Researcher: The target is peptide deformylase from Desulfitobacterium hafniense, with this sequence: MAIYQIVEIGSEVLREKAVPVKEITPNIEKLLDNMLDTLYDANGVGLAAPQVGVSKRVVVIDVGEGPIELINPVIIAKEGEDLDDEGCLSIPGITGQVARAAKVKVEALNRQGELQVIEGEGLLARCLQHEIDHLEGILFVDKAKKTQRR

The starting design is a minibinder of 94 residues: GFREALYRKVKPYVAEAILKELRKARRRHGVDPDEEPEYSEIHPEEDEQVVIYLVLRYHDIVVLYYIDEKTGKPVVEVEIEPNKDGGSRGSRSR

Folding the sequences together gives this model.
Amino acid sequence: MAIYQIVEIGSEVLREKAVPVKEITPNIEKLLDNMLDTLYDANGVGLAAPQVGVSKRVVVIDVGEGPIELINPVIIAKEGEDLDDEGCLSIPGITGQVARAAKVKVEALNRQGELQVIEGEGLLARCLQHEIDHLEGILFVDKAKKTQRR
Amino acid sequence: GFREALYRKVKPYVAEAILKELRKARRRHGVDPDEEPEYSEIHPEEDEQVVIYLVLRYHDIVVLYYIDEKTGKPVVEVEIEPNKDGGSRGSRSR
Repeated sequence: MAIYQIVEIGSEVLREKAVPVKEITPNIEKLLDNMLDTLYDANGVGLAAPQVGVSKRVVVIDVGEGPIELINPVIIAKEGEDLDDEGCLSIPGITGQVARAAKVKVEALNRQGELQVIEGEGLLARCLQHEIDHLEGILFVDKAKKTQRR
Repeated sequence: GFREALYRKVKPYVAEAILKELRKARRRHGVDPDEEPEYSEIHPEEDEQVVIYLVLRYHDIVVLYYIDEKTGKPVVEVEIEPNKDGGSRGSRSR
């Protein structure tokens, strides 16, 4: 069990395009375990590997329905539009309104290297898009219409 | 630098208001008012709002510029914190 330090805005790793995982090694499995522990310790709903200083295309999410682990995720379909507030563990003290697709379909590998398809709506759809943006060096403040201090 | 980048992204009167209050806030916190940030992001938003993130050698700064709905006048809020050594508790992502 390890809790990573969450990287905050100002660090270049958050603005880099993350590197695909070529092989699911024990190190990748450990990364997933530690990212989940970090997510739960921070009381968050999603976390991308760049947020813990690792420039790899790995995401963990739990919107209250159990952990979802995504390796090399790609959004393959989007539908609708929803405007709602977002926050980010890497940008403390700030929330902002961000327009996202209301529903998304995401293709990714699980930790066994098996292809999975996640269909998300509501908070899950928002979280999927938010976390996958991190893999492109995109932060929610790039898309926010208005931010607020908490 | 940061000053030139700010003038490129916002109207001059906005930039001047931000720079004035930023210097005042730095002085109040014992931070060199002329230190060039090592990293900056300037985010103009709707309704003339601007959010700025600055990283100095020893401090992080967040600036929020907005028009107060009640008075119709600009407000500049500056928050200065020492650089952090660990994760912070954030709000739930949506």

Where does it sit on the target?

Modeller: The binder lays a sheet across a hydrophobic patch formed by the target's I9, I91, I94 and V141. To one side is a target strand running from K145 to R149, rich in positive charge, which makes a backbone hydrogen bond with the binder's first strand. The target's E8, R15 and D142 add further charges around the patch. All the structures here, and every gain, loss or lack of change, are estimates from computation rather than measurements.

Researcher: What does H43V do, in the binder's first strand?

Modeller: Predicted affinity falls sharply from that of the start. H43 rests against the target's V141, and with valine there the binder has no reliable placement. A short, branched side chain may be unable to fill the space the histidine ring occupies.

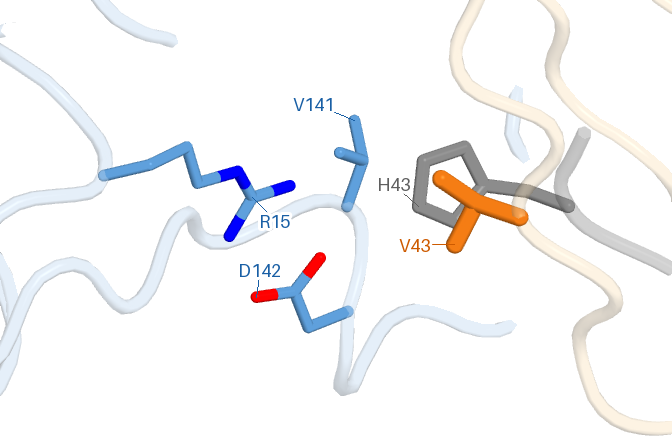
H43V, with the old side chain in gray, the new one in orange and the target's R15, V141 and D142 in blue. Dashes in these pictures mark polar contacts in a single prediction; a bond that most other predictions lack is treated as absent in the text.

Researcher: And Y53L, in the second strand?

Modeller: This mutant is a poorer predicted binder than the start. Y53 lies across the target's I9, I91 and V141, whereas the leucine version cannot be placed with confidence. Leucine is hydrophobic too, but it probably lacks the reach and flat face to cover that patch.

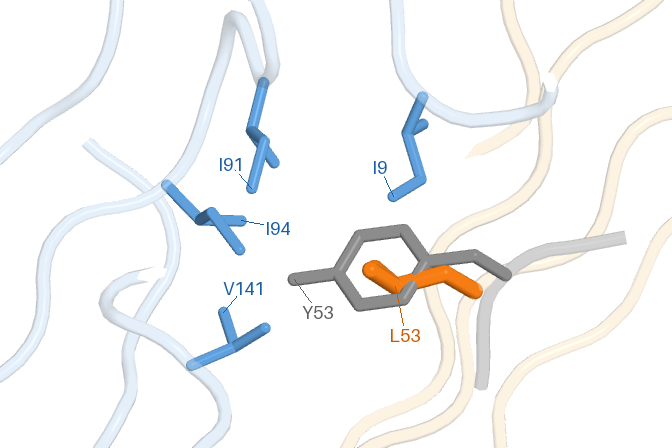
Y53L with the target's I9, I91, I94 and V141.

Researcher: How does V51K fare, on the same strand?

Modeller: Computed binding goes down a long way. V51 touches the target's T147, and the mutant has no dependable pose. A plausible reason is that lysine brings a charge to the edge of the hydrophobic patch, where it would shed water without finding a partner.

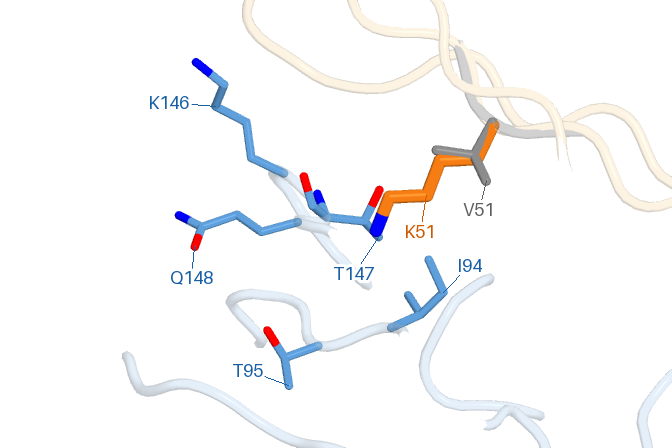
V51K, laid onto the earlier design's pose, near the target's I94, K146 and T147.

Researcher: What about H43F?

Modeller: It is far inferior to the start by the score. The histidine's contact with the target's V141 gives way to an uncertain binding mode. Since valine and phenylalanine both do badly, I infer that the position suits histidine's particular size or its polar nitrogens, and that a ring alone is insufficient.

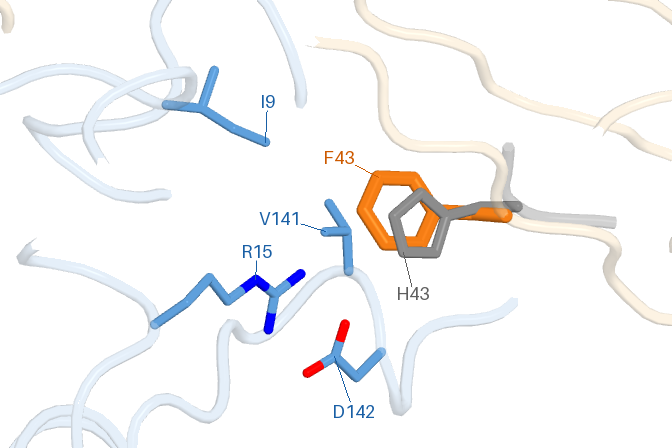
H43F beside the target's I9, R15, V141 and D142.

Researcher: What happens with E45M, further along the first strand?

Modeller: Predicted affinity rises, and this mutant becomes the running best. E45 lies against the target's K146 and T147, hydrogen bonding to both the backbone and side chain of T147. Methionine gives up those hydrogen bonds, keeps the packing and also reaches the target's V141. Its flexible, nonpolar chain may extend the hydrophobic interface, though the pose shifts as well, so the gain need not be purely local.

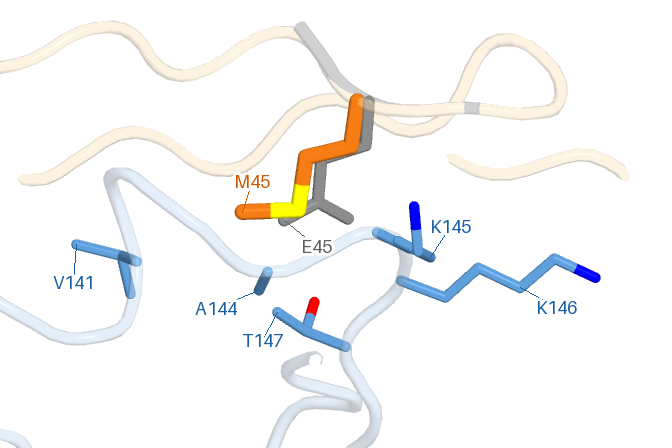
E45M with the target's V141, K146 and T147.

Researcher: With M45 carried forward, what does E41M do?

Modeller: The predicted effect is strongly negative. E41, on the first strand, leans on the target's I9 and forms a salt bridge with its R15, despite the like charge of the target's D142 nearby. With methionine, no convincing complex emerges. The salt bridge seems to be worth more than any relief from that repulsion.

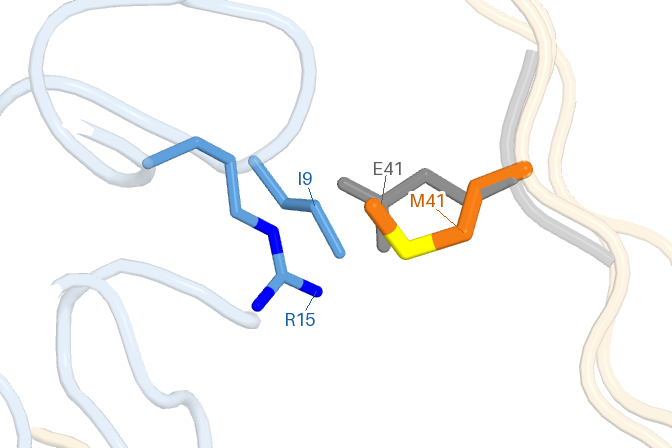
E41M, superimposed on the earlier design's pose, with the target's I9 and R15.

Researcher: And E77D, in the fourth strand?

Modeller: Computed binding goes down relative to the running best. E77 forms a salt bridge with the target's R149. Aspartate retains it, and adds packing and a backbone hydrogen bond to the same arginine, so the contacts do not account for the loss.

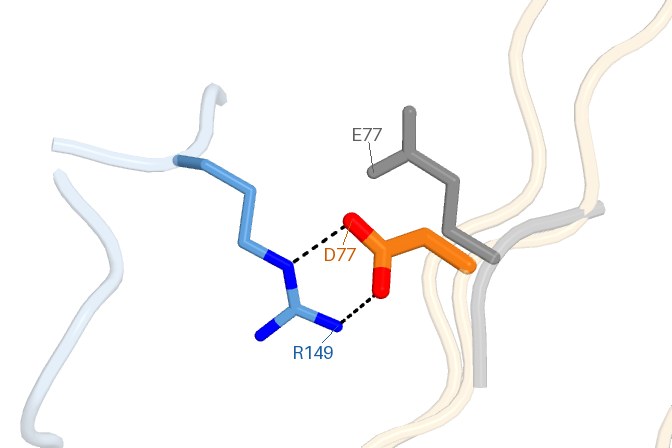
E77D next to the target's R149.

Researcher: How does Y53M compare?

Modeller: It makes a much poorer predicted binder. In the running best, Y53 contacts the target's I9, and replacing it with methionine leaves the docking uncertain. Together with the leucine result, this suggests that a rigid aromatic ring supplies something an aliphatic chain cannot.

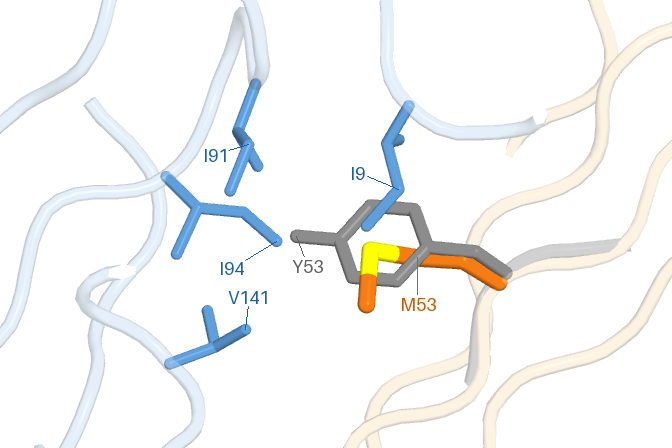
Y53M among the target's I9, I91, I94 and V141.

Researcher: What is the effect of E41I?

Modeller: Predicted affinity falls steeply. Isoleucine might in principle preserve the glutamate's contact with the target's I9, but it cannot pair with the target's R15, and the mutant finds no trustworthy pose. Both nonpolar replacements point to a need for the negative charge.

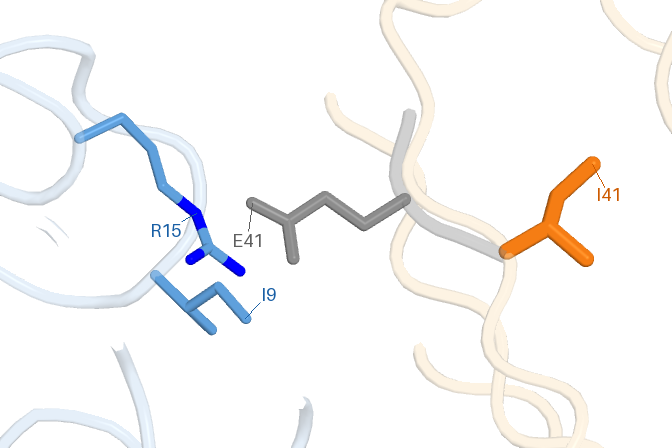
E41I, overlaid on the earlier design's pose, with the target's I9 and R15.

Researcher: And E77L?

Modeller: This mutant is inferior by the score, so the running best still carries only E45M. Leucine lies against the target's R149 but loses the glutamate's salt bridge to it. Because aspartate keeps the charge and also does worse, the position may need glutamate's length and charge together.

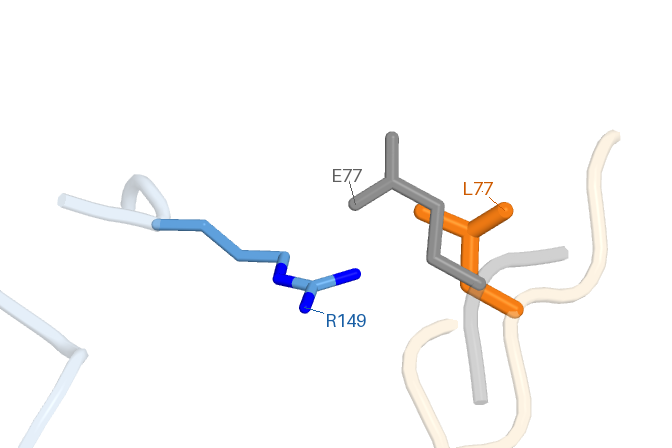
E77L alongside the target's R149.

Researcher: What does V51L do?

Modeller: Computed binding goes up, and V51L joins E45M in the running best. In the shifted pose, V51 only grazes the target's I94 and T147. Leucine settles against the target's I94 and V141, so its extra carbon probably fills a gap over the hydrophobic patch. The gain comes even though the binder's L64 loses contact with the target's R149.

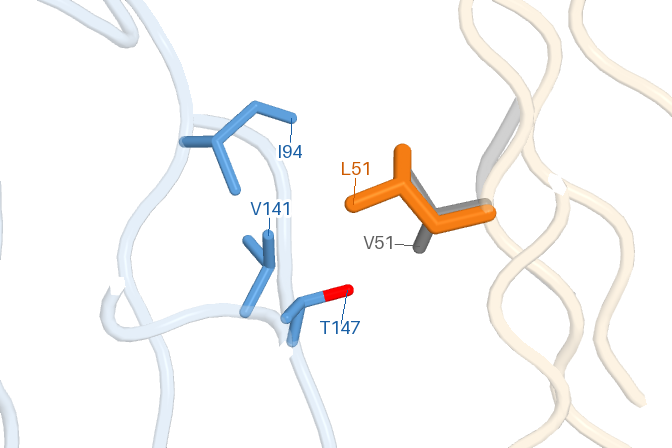
V51L with the target's I94, V141 and T147.

Researcher: What about D47P, in the loop between the first two strands?

Modeller: The predicted effect is large and negative. D47 sits against the target's K146 and makes a salt bridge with it, while proline holds no lasting contact with the target. The neighbours suffer too: M45 leaves the target's V141, and E46 loses its packing and backbone hydrogen bond with the target's K145. Besides removing a charge, proline may bend the loop in a way that pulls the first strand out of place.

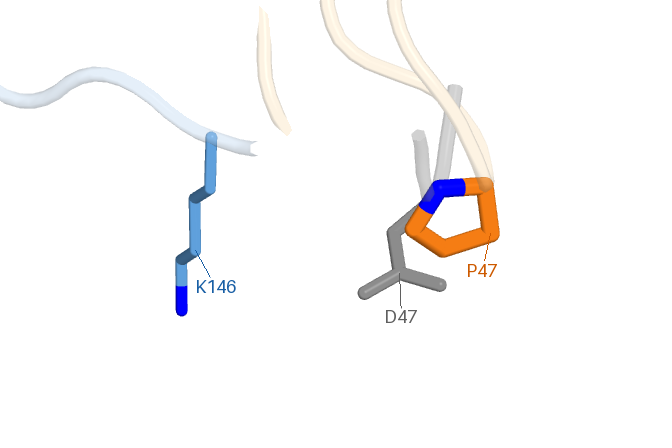
D47P near the target's K146.

Researcher: How do E46R in the first strand and R94K at the binder's C terminus fare together?

Modeller: The pair gives a poorer predicted binder than the running best. R46 keeps the backbone hydrogen bond and packing with the target's K145, but the salt bridge is gone. Neither arginine nor lysine at binder position 94 engages the target consistently here, and L51 loses touch with the target's I94. Reversing a charge beside a lysine is the likelier cause, although neither mutation is seen alone.

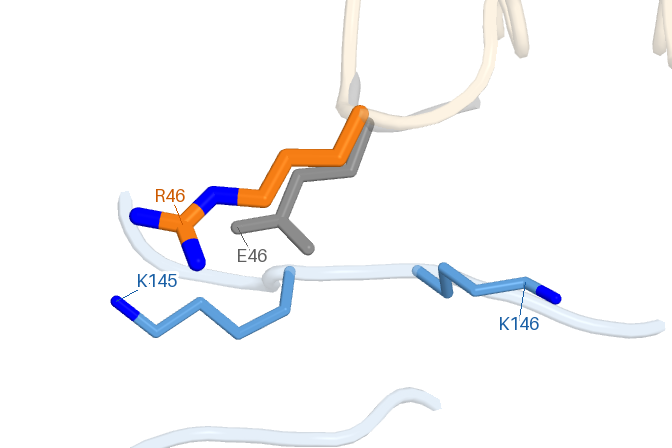
E46R with the target's K145 and K146.

Researcher: And L51Y?

Modeller: Predicted affinity falls by a wide margin. Tyrosine meets the target's I94 and V141 just as leucine does, and M45 even gains a contact with the target's A144, so the contacts offer no clear explanation. The ring may be too bulky, or its hydroxyl poorly suited to nonpolar surroundings.

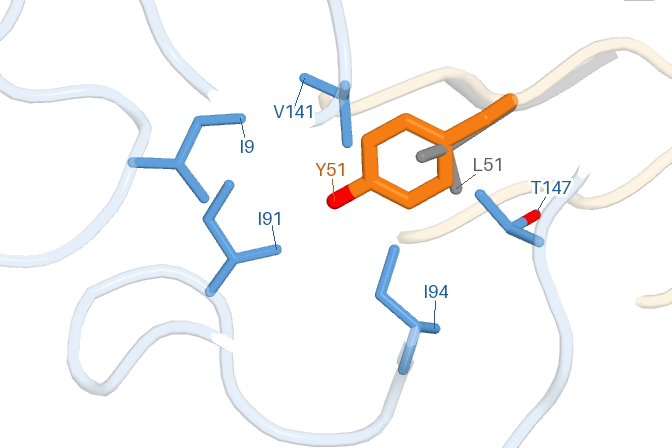
L51Y among the target's I9, I91, I94, V141 and T147.

Researcher: What comes of combining M45V and D47S?

Modeller: The mutant is far inferior by the score. Where M45 covers the target's V141, K146 and T147, valine meets its K145 and K146. Serine merely brushes those lysines and lacks the aspartate's salt bridge. Elsewhere, Q49 stops packing against the target's T147, while the binder's R89 gains a salt bridge with the target's E8. Shorter reach at 45 and lost charge at 47 could each contribute, and their shares cannot be separated.

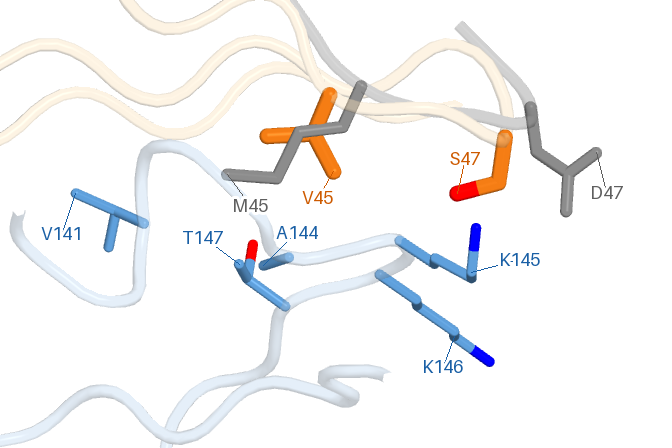
M45V and D47S with the target's V141, K145, K146 and T147.

Researcher: What about Y53F together with E79I, in the fourth strand?

Modeller: This is a better predicted binder, and both mutations enter the running best. Y53 touches the target's I9, whereas phenylalanine spreads over its I9, I91 and V141. At 79, a salt bridge with the target's R149 is exchanged for packing against that arginine, and L51 also picks up the target's T147. Dropping the hydroxyl may let the ring sit more snugly on the patch, but either mutation, or both, could be responsible.

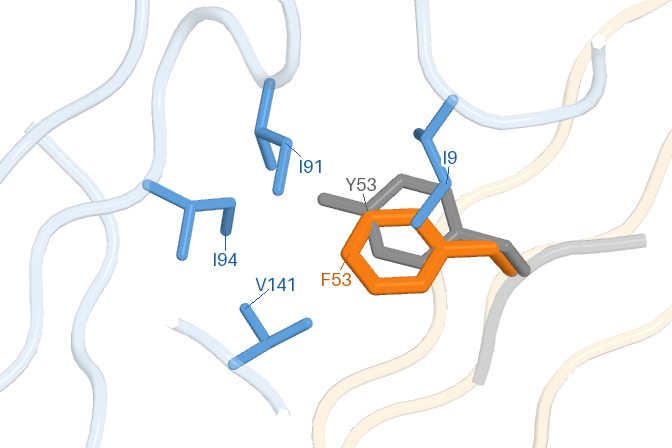
Y53F beside the target's I9, I91, I94 and V141.

Researcher: And F53W?

Modeller: Computed binding goes down heavily, so F53 stays. Tryptophan keeps the target's I9 and I91 but contacts its P92 in place of V141. M45 also loses the target's V141, and L51 its T147. The larger ring system probably displaces the side chains that share the patch with it.

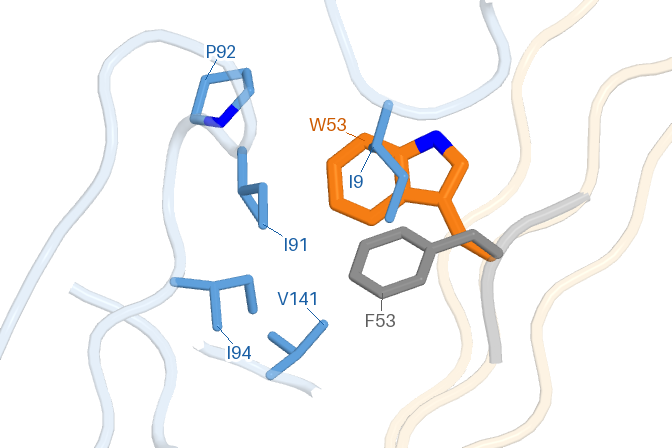
F53W with the target's I9, I91, P92 and V141.

Researcher: Which design is best overall?

Modeller: The one carrying E45M, V51L, Y53F and E79I. It is far superior to the start by the score, and its interface is predicted with confidence. Its sequence is: GFREALYRKVKPYVAEAILKELRKARRRHGVDPDEEPEYSEIHPMEDEQVLIFLVLRYHDIVVLYYIDEKTGKPVVEVIIEPNKDGGSRGSRSR

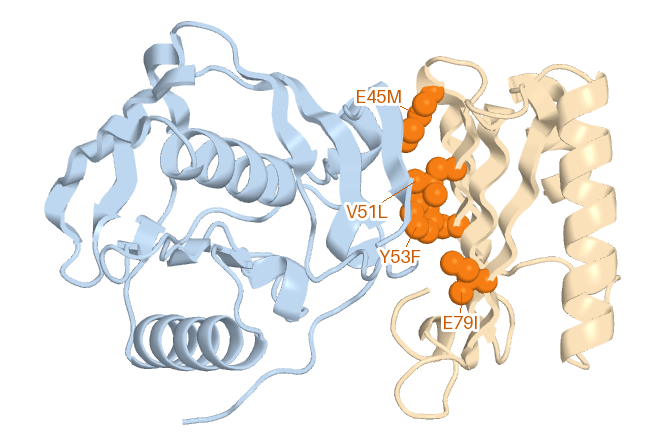
The whole final complex, with the target in pale blue, the binder in pale orange and the side chains that differ from the start as orange spheres.

Researcher: So what does this target want from a binder?

Modeller: The predictions favor a closely fitted nonpolar centre over the target's I9, I91, I94 and V141. On the binder, that means a long, flexible methionine at 45, a leucine at 51 and a single aromatic ring at 53. Phenylalanine is the ring in the best design, though its advantage over tyrosine appears only in company with isoleucine at 79. Histidine at 43, against the target's V141, is preferred to either nonpolar replacement.

Around that centre, they favor acidic side chains facing the target's basic ones: E41 with the target's R15, E46 with its K145, D47 with its K146 and E77 with its R149. The backbone hydrogen bond from E46 to the target's K145 also looks worth preserving.

They argue against lysine or tyrosine at 51, aliphatic chains or tryptophan at 53, nonpolar residues at 41, proline at 47, and a shorter or uncharged side chain at 77. Added hydrophobic surface appears to help predicted binding where it fits the patch and leaves those charge pairs intact.